Mutating an antibody Fv against a RelE/ParE family toxin

The target is a type II toxin-antitoxin system RelE/ParE family toxin from Cytophagales: MIVARVIWTEEAFVDLECIHEFIAQHSPKNAHQIIQNILSRTHQLEEFPQSGAIEQTLVKRNQEYRYLVEGNYKIIYSYHAQIQTVYIKVIFDTRSDPEELLKVT

The starting Fv, numbered sequentially along each chain: VH: QVQLQQPGAELVKPGASVKLSCKASGYRFTWYPIHWVKQRPGRGLEWIGRITPIAGNAAYNEKFKSKATLQVDKPSSTAYMQLSSLTSEDSAVYYCARDYLPEMPSFAYWGQGTTLTVSS VL: QAVVTQESALTTSPGETVTLTCRSSTGAITTDNYANWVQEKPDHLFTGLIGGTSHRFPGVPARFSGSLIGDKAALTITGGQTEDEAIYFCALAEGTVDVFGGGTKLTVL

Every structure and every effect of a mutation described here is inferred by computation, not measured.

The first mutant has tryptophan in place of light Gly95 and glutamate in place of light Val97. Both original CDR-L3 residues graze target Arg5, and Gly95 also brushes Ile83 and Gln84. In predicted binding, this is a large step backward from the starting design, our initial template. No reliable complex emerges, so crowding by the indole is only a guess.

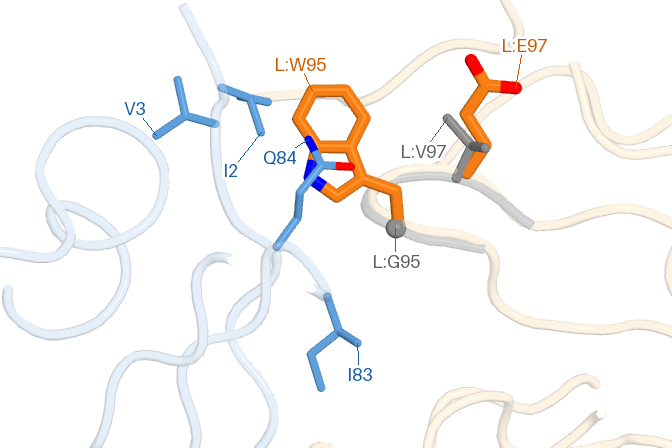
Tryptophan at light 95 and glutamate at light 97, laid onto the template's pose near target Ile2, Val3, Ile83 and Gln84, with old side chains gray, new ones orange and target residues blue. Here and below, any dashes link polar atoms that lie close in one sampled model; the discussion ignores those that don't recur across predictions.

The second mutant puts lysine in place of heavy Arg50 and, in the light chain, arginine in place of Tyr34, valine in place of Ala93 and aspartate in place of Thr96. Arg50 lies against target Arg5 despite their like charges, Ala93 grazes that same arginine, Tyr34 rests on target Ile7, and Thr96 meets Ile2, Ala4 and Gln84. The set is predicted to reduce affinity sharply. The Fv cannot be placed with confidence, perhaps because charges now face largely nonpolar surface.

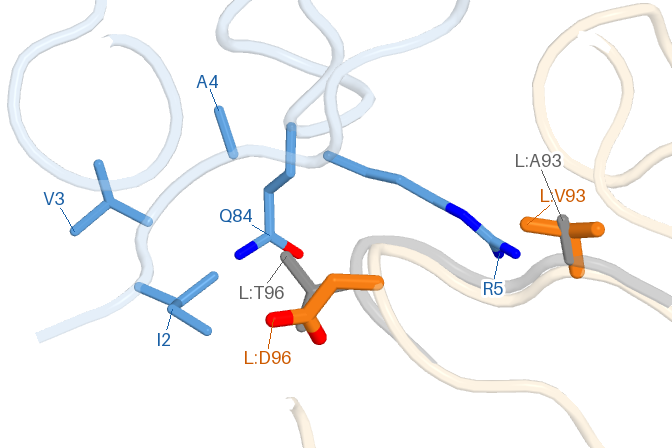
Aspartate at light 96 and valine at light 93, laid onto the template's pose beside target Ile2 through Arg5 and Gln84.

Next come isoleucine in place of heavy Thr30, which skims target Gln36 and Leu39, and tyrosine in place of heavy Arg50, the neighbor of target Arg5. The modelled Fv holds on far more loosely than the template does. Its pose is uncertain, and removing an apparent repulsion has brought no rescue in this pairing.

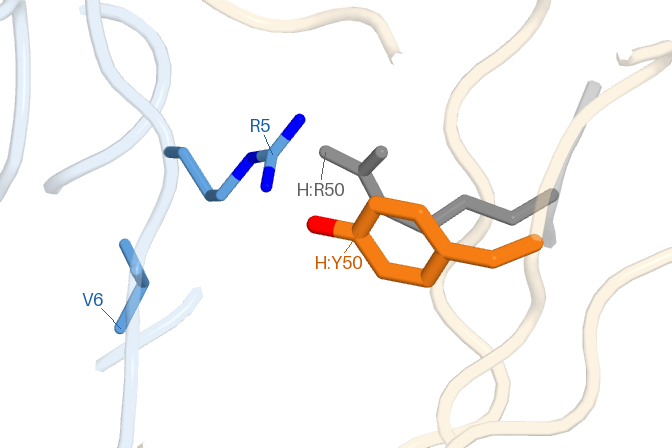
Tyrosine in place of heavy Arg50, with target Arg5 and Val6.

The fourth mutant has valine in place of both heavy Ile54 and light Thr96. Ile54 sits against target Gln36, Leu39, Ser40 and His43, and Thr96 against Ile2, Ala4 and Gln84. With this pair, predicted affinity rises, and the mutant becomes the template. Val54 keeps the same partners, Val96 adds target Val3, and heavy Thr30 gains a hydrogen bond to target Gln36. Trading a hydroxyl for a methyl plausibly suits the target's greasy N-terminus, though either valine could be responsible.

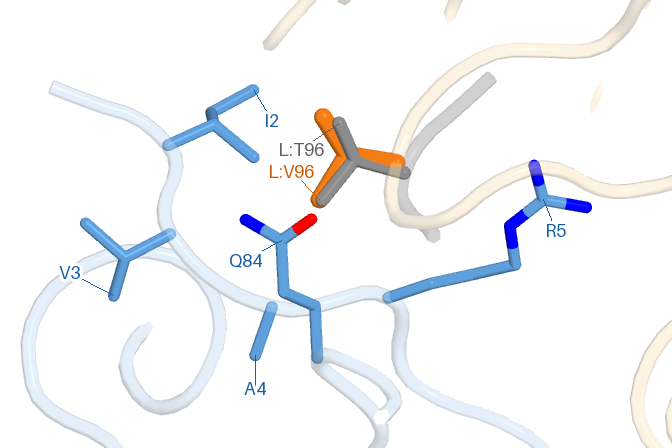
Valine in place of light Thr96, with target Ile2 through Arg5 and Gln84.

The fifth takes threonine in place of heavy Asn57, which lightly touches target His43 and Glu46, and tryptophan in place of light Gly95, whose backbone now hydrogen-bonds to target Arg5. Introducing them greatly decreases computed affinity. Thr57 bonds to His43, and Trp95 covers target Ile2, Val3, Ala4 and Gln84, but its backbone bond is gone and light Val96 loses Ile2 and Ala4. The indole seems to displace its neighbor from a useful site.

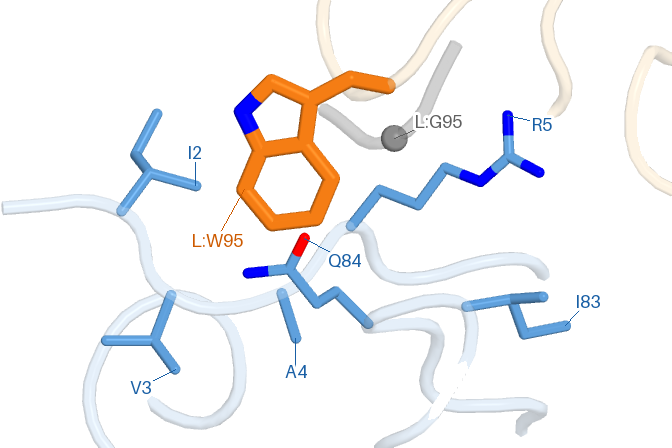
Tryptophan in place of light Gly95, with target Ile2 through Arg5, Ile83 and Gln84.

The sixth combines asparagine in place of heavy Arg28, valine in place of heavy Trp31, glutamine in place of light Gly95 and leucine in place of light Val96. Arg28 forms a salt bridge with target Glu21, and Trp31 nestles among Phe13, Leu16, Glu17, His20, Ile35 and Leu39. Gly95 and Val96 hold the target's N-terminal stretch. For predicted binding, this is a major setback, with no dependable pose. I suspect the loss of Trp31 most, since valine could hardly fill that broad site between helices.

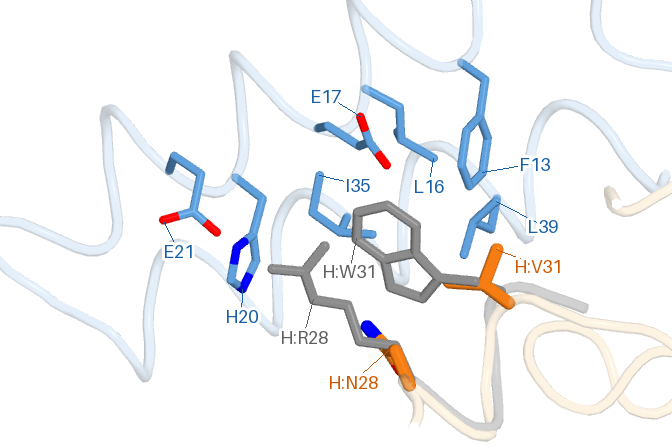
Valine at heavy 31 and asparagine at heavy 28, laid onto the template's pose near target Phe13, Leu16, Glu17, His20, Glu21, Ile35 and Leu39.

The seventh has asparagine in place of heavy Tyr32, at the edge of target Phe13, and phenylalanine in place of heavy Arg50, near target Arg5. Compared with the template, it is expected to bind much more weakly. Again the complex is unresolved. A rigid ring may fit poorly at position 50, but neither aromatic is tested alone.

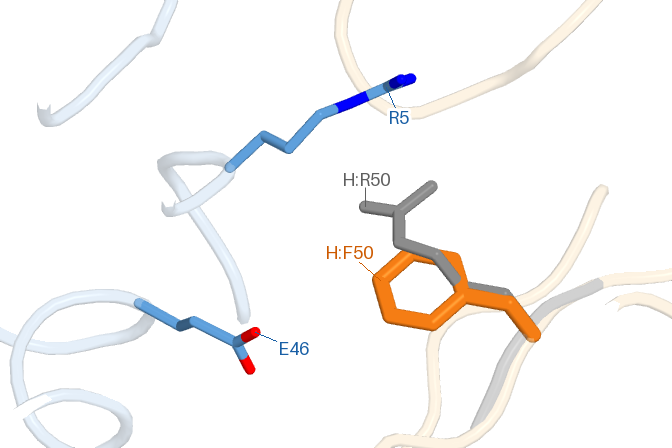
Phenylalanine at heavy 50, laid onto the template's pose near target Arg5 and Glu46.

The eighth puts phenylalanine in place of heavy Arg28, the partner of target Glu21, and leucine in place of heavy Ala55, which just reaches target His43. The Fv is predicted to grip more tightly, and both mutations enter the template. Phe28 lies against target His20, Leu55 spreads over Ser40, His43 and Gln44, and heavy Thr52 gains a hydrogen bond to Glu46. Covering more helical surface apparently outweighs the lost salt bridge.

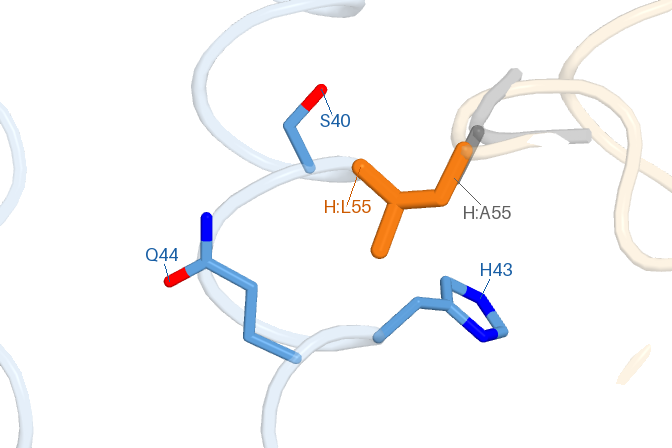
Leucine in place of heavy Ala55, with target Ser40, His43 and Gln44.

The ninth brings lysine in place of heavy Phe28, valine in place of heavy Thr30, glycine in place of heavy Ala58 and proline in place of light Val96. Phe28 contacts target His20, Thr30 bonds to Gln36, Ala58 grazes Ile2, and Val96 covers Ile2 through Ala4 and Gln84. With these, modelled affinity falls steeply. Lys28 scarcely reaches His20, Val30 lacks the bonding hydroxyl, and Pro96 keeps only Ala4 and Gln84. Heavy Pro102 also loses its backbone hydrogen bond with target Trp8, so the damage looks widely spread.

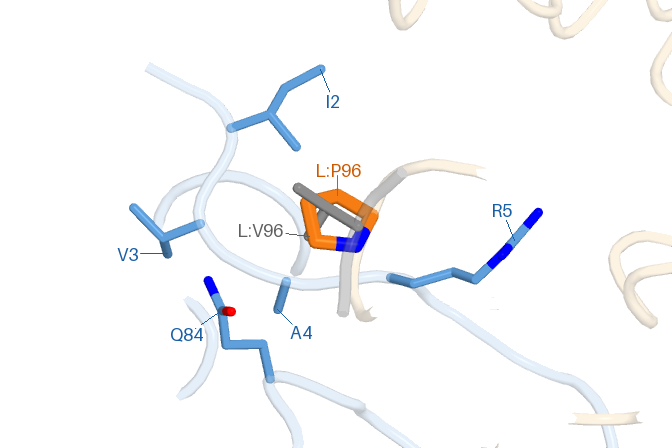
Proline in place of light Val96, with target Ile2 through Arg5 and Gln84.

The tenth has leucine in place of heavy Tyr100 and asparagine in place of light His55, neither of which consistently touches the target. Predicted affinity is essentially unchanged, and the template stays. The new side chains make no lasting contact either, which probably explains the indifference.

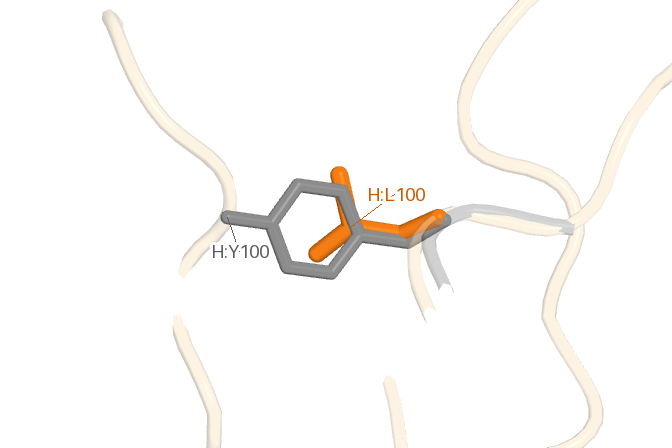
Leucine in place of heavy Tyr100, with no target residue close enough to draw.

The eleventh carries leucine in place of heavy Tyr32, asparagine in place of heavy Arg50, glutamate in place of heavy Leu55 and tyrosine in place of light Asp32. The originals lie by target Phe13, Arg5, the helix around His43, and Ile83, respectively. In predicted binding, this falls far behind the template, and no trustworthy pose is found. Glu55 would bring a negative charge toward target Glu46, one possible cause among several.

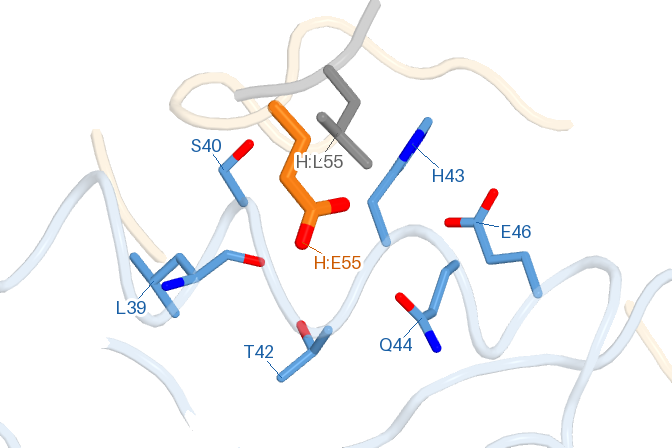
Glutamate in place of heavy Leu55, with target Leu39, Ser40, Thr42, His43, Gln44 and Glu46.

The twelfth has proline in place of heavy Leu55, valine in place of both heavy Leu101 and heavy Pro105, and tyrosine in place of light Asp98. Leu55 covers target Ser40, His43 and Gln44, Leu101 meets Phe13, Pro105 rests on Arg5 and Ile7, and Asp98 forms a salt bridge with Arg5. The combination is predicted to weaken binding severely. Pro55 keeps only His43, Val101 shifts to Trp8, Val105 disengages, and Tyr98 hydrogen-bonds to Arg5. New salt bridges, from heavy Arg50 to target Glu46 and heavy Glu103 to target Arg5, apparently cannot repay the lost contacts.

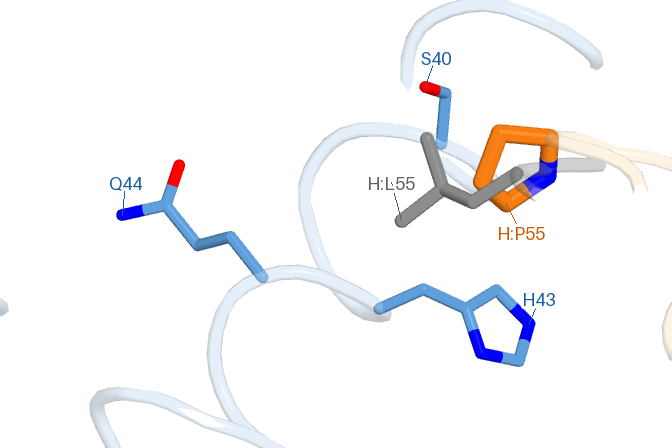
Proline in place of heavy Leu55, with target Ser40, His43 and Gln44.

The thirteenth puts arginine in place of heavy Phe28, asparagine in place of heavy Thr52, histidine in place of light Tyr34 and asparagine in place of light Val96. Phe28 contacts target His20, Thr52 touches His43 and bonds to Glu46, Tyr34 touches Ile7 and bonds to Tyr87, and Val96 covers the N-terminus. The modelled hold is much looser than the template's. His34 keeps both partners and Asn52 bonds to His43 instead of Glu46, but Arg28 and Asn96 make only glancing contact, and heavy Pro102 lets go of target Trp8. Polar replacements seem not to make up for the lost nonpolar packing.

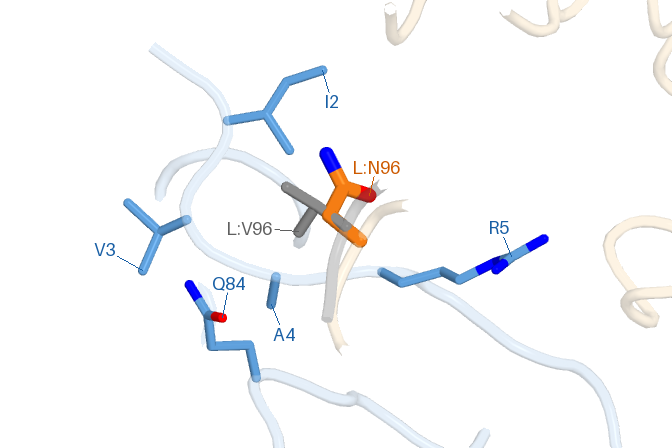
Asparagine in place of light Val96, with target Ile2 through Arg5 and Gln84.

The fourteenth has glycine in place of heavy Glu103, aspartate in place of heavy Ser106, phenylalanine in place of light Tyr34 and threonine in place of light Val97. Glu103 lies along target Trp8, Thr9 and Glu10 and hydrogen-bonds to their backbone, with its charge close to that of Glu10. Ser106 has no steady partner, Tyr34 meets Ile7 and Tyr87, and the Val97 backbone bonds to Arg5. With all four, expected affinity rises, making this the template.

Gly103 only skims target Arg5 through Ile7, while heavy Leu101 gains Glu10 and heavy Met104 gains Ile7. Phe34 lies against Ile7 and Tyr87 without a hydrogen bond, Thr97 keeps the backbone bond, and Asp106 stays clear of the target. Relieving repulsion may let CDR-H3 settle, although no mutation is isolated.

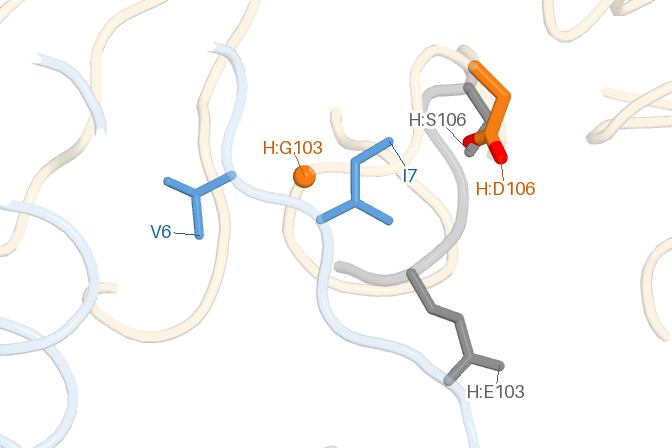
Glycine at heavy 103 and aspartate at heavy 106, with the old binder laid onto the new pose, near target Val6 and Ile7.

The fifteenth takes methionine in place of heavy Thr30, which bonds to target Gln36, and glycine in place of light Val96, over target Ile2 through Ala4. These mutations markedly decrease predicted affinity. Met30 only brushes Gln36 and Leu39, Gly96 only Arg5 and Gln84, and heavy Trp31 loses target His20. Giving up a hydrogen bond and a nonpolar contact together is the likely cost.

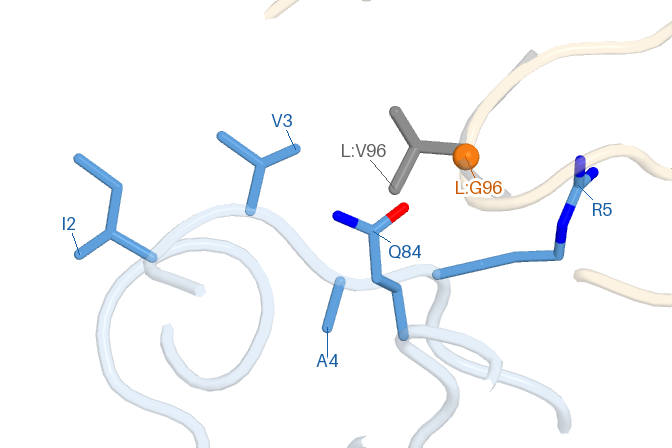
Glycine in place of light Val96, with target Ile2 through Arg5 and Gln84.

The sixteenth has phenylalanine in place of heavy Tyr32 and aspartate in place of heavy Leu101. Both originals touch target Phe13, and Leu101 also meets Glu10. In predicted binding, this is neither a gain nor a loss, and the template is retained. Phe32 preserves the ring contact, Asp101 largely withdraws, and heavy Asn57 and Ala59 pick up target Ile2. Those gains may compensate, but the contacts do not readily explain why an acid is tolerated so near Glu10.

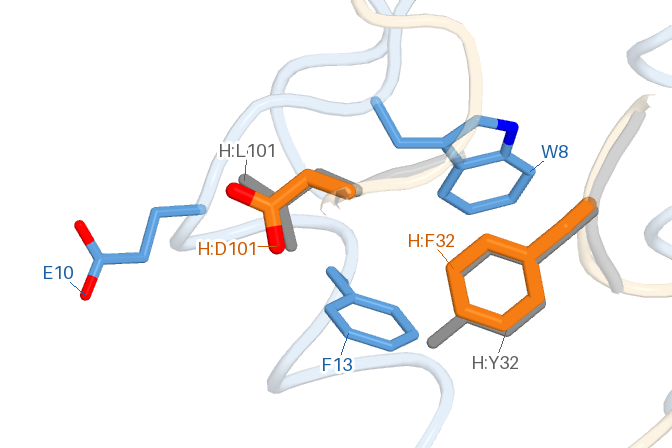
Aspartate at heavy 101 and phenylalanine at heavy 32, with target Trp8, Glu10 and Phe13.

The seventeenth puts glutamate in place of heavy Arg50, aspartate in place of heavy Gly103, glycine in place of light Ala93 and asparagine in place of light Val96. The first three sit near target Arg5, and Val96 covers the residues just before it. The set is predicted to reduce affinity drastically, leaving no credible pose. Acids might seem natural partners for Arg5, but Asp103 could revive the repulsion with target Glu10, and Asn96 gives up a nonpolar side chain.

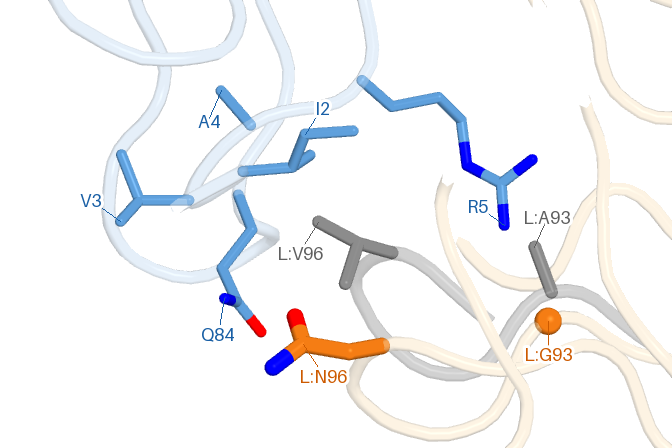
Asparagine at light 96 and glycine at light 93, laid onto the template's pose beside target Ile2 through Arg5 and Gln84.

The best design is the fourteenth mutant, with a confidently modelled interface and predicted binding far better than the start. It carries heavy Phe28, Val54, Leu55, Gly103 and Asp106, and light Phe34, Val96 and Thr97.

Its sequence is: VH: QVQLQQPGAELVKPGASVKLSCKASGYFFTWYPIHWVKQRPGRGLEWIGRITPVLGNAAYNEKFKSKATLQVDKPSSTAYMQLSSLTSEDSAVYYCARDYLPGMPDFAYWGQGTTLTVSS VL: QAVVTQESALTTSPGETVTLTCRSSTGAITTDNFANWVQEKPDHLFTGLIGGTSHRFPGVPARFSGSLIGDKAALTITGGQTEDEAIYFCALAEGVTDVFGGGTKLTVL

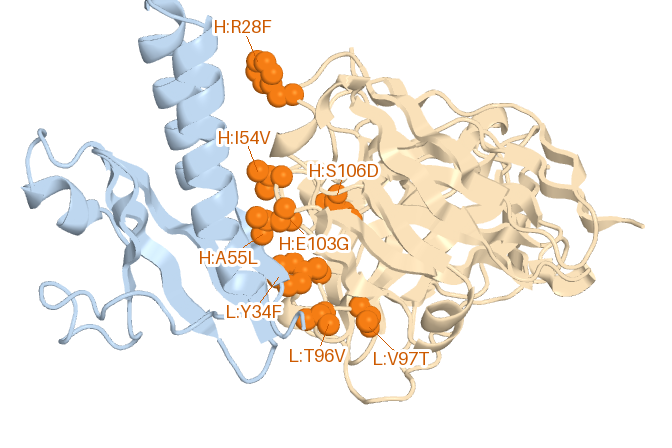
The whole final complex, with the target pale blue, the binder pale orange and side chains that differ from the start as orange spheres.

On the target's helices, the predictions favor aromatic and aliphatic cover with a few well-placed hydrogen bonds. Heavy Trp31 fills the site between target Phe13 and Leu39, heavy Phe28 meets His20, and a ring at heavy 32 borders Phe13. Heavy Val54 and Leu55 cover the surface around target His43, while the hydroxyl-bearing heavy Thr30 and Thr52 bond to Gln36 and Glu46.

Along the target's N-terminal stretch, they favor valine at light 96 over Ile2 through Ala4, and an aromatic at light 34 against Ile7 and Tyr87. Target Arg5 is held by light Asp98 and the backbones of light Gly95 and Thr97. In CDR-H3, heavy Pro102 pairs with the Trp8 backbone, and glycine is favored at 103.

They argue against bulk at light 95, against proline, glycine, asparagine or aspartate at light 96, and against losing the hydroxyl at heavy 30. Heavy Arg50 is best kept despite its like-charged neighbor, since every mutant replacing it loses a reliable pose. Because the mutations always come in groups, these are preferences inferred from combinations, not proven effects of single residues.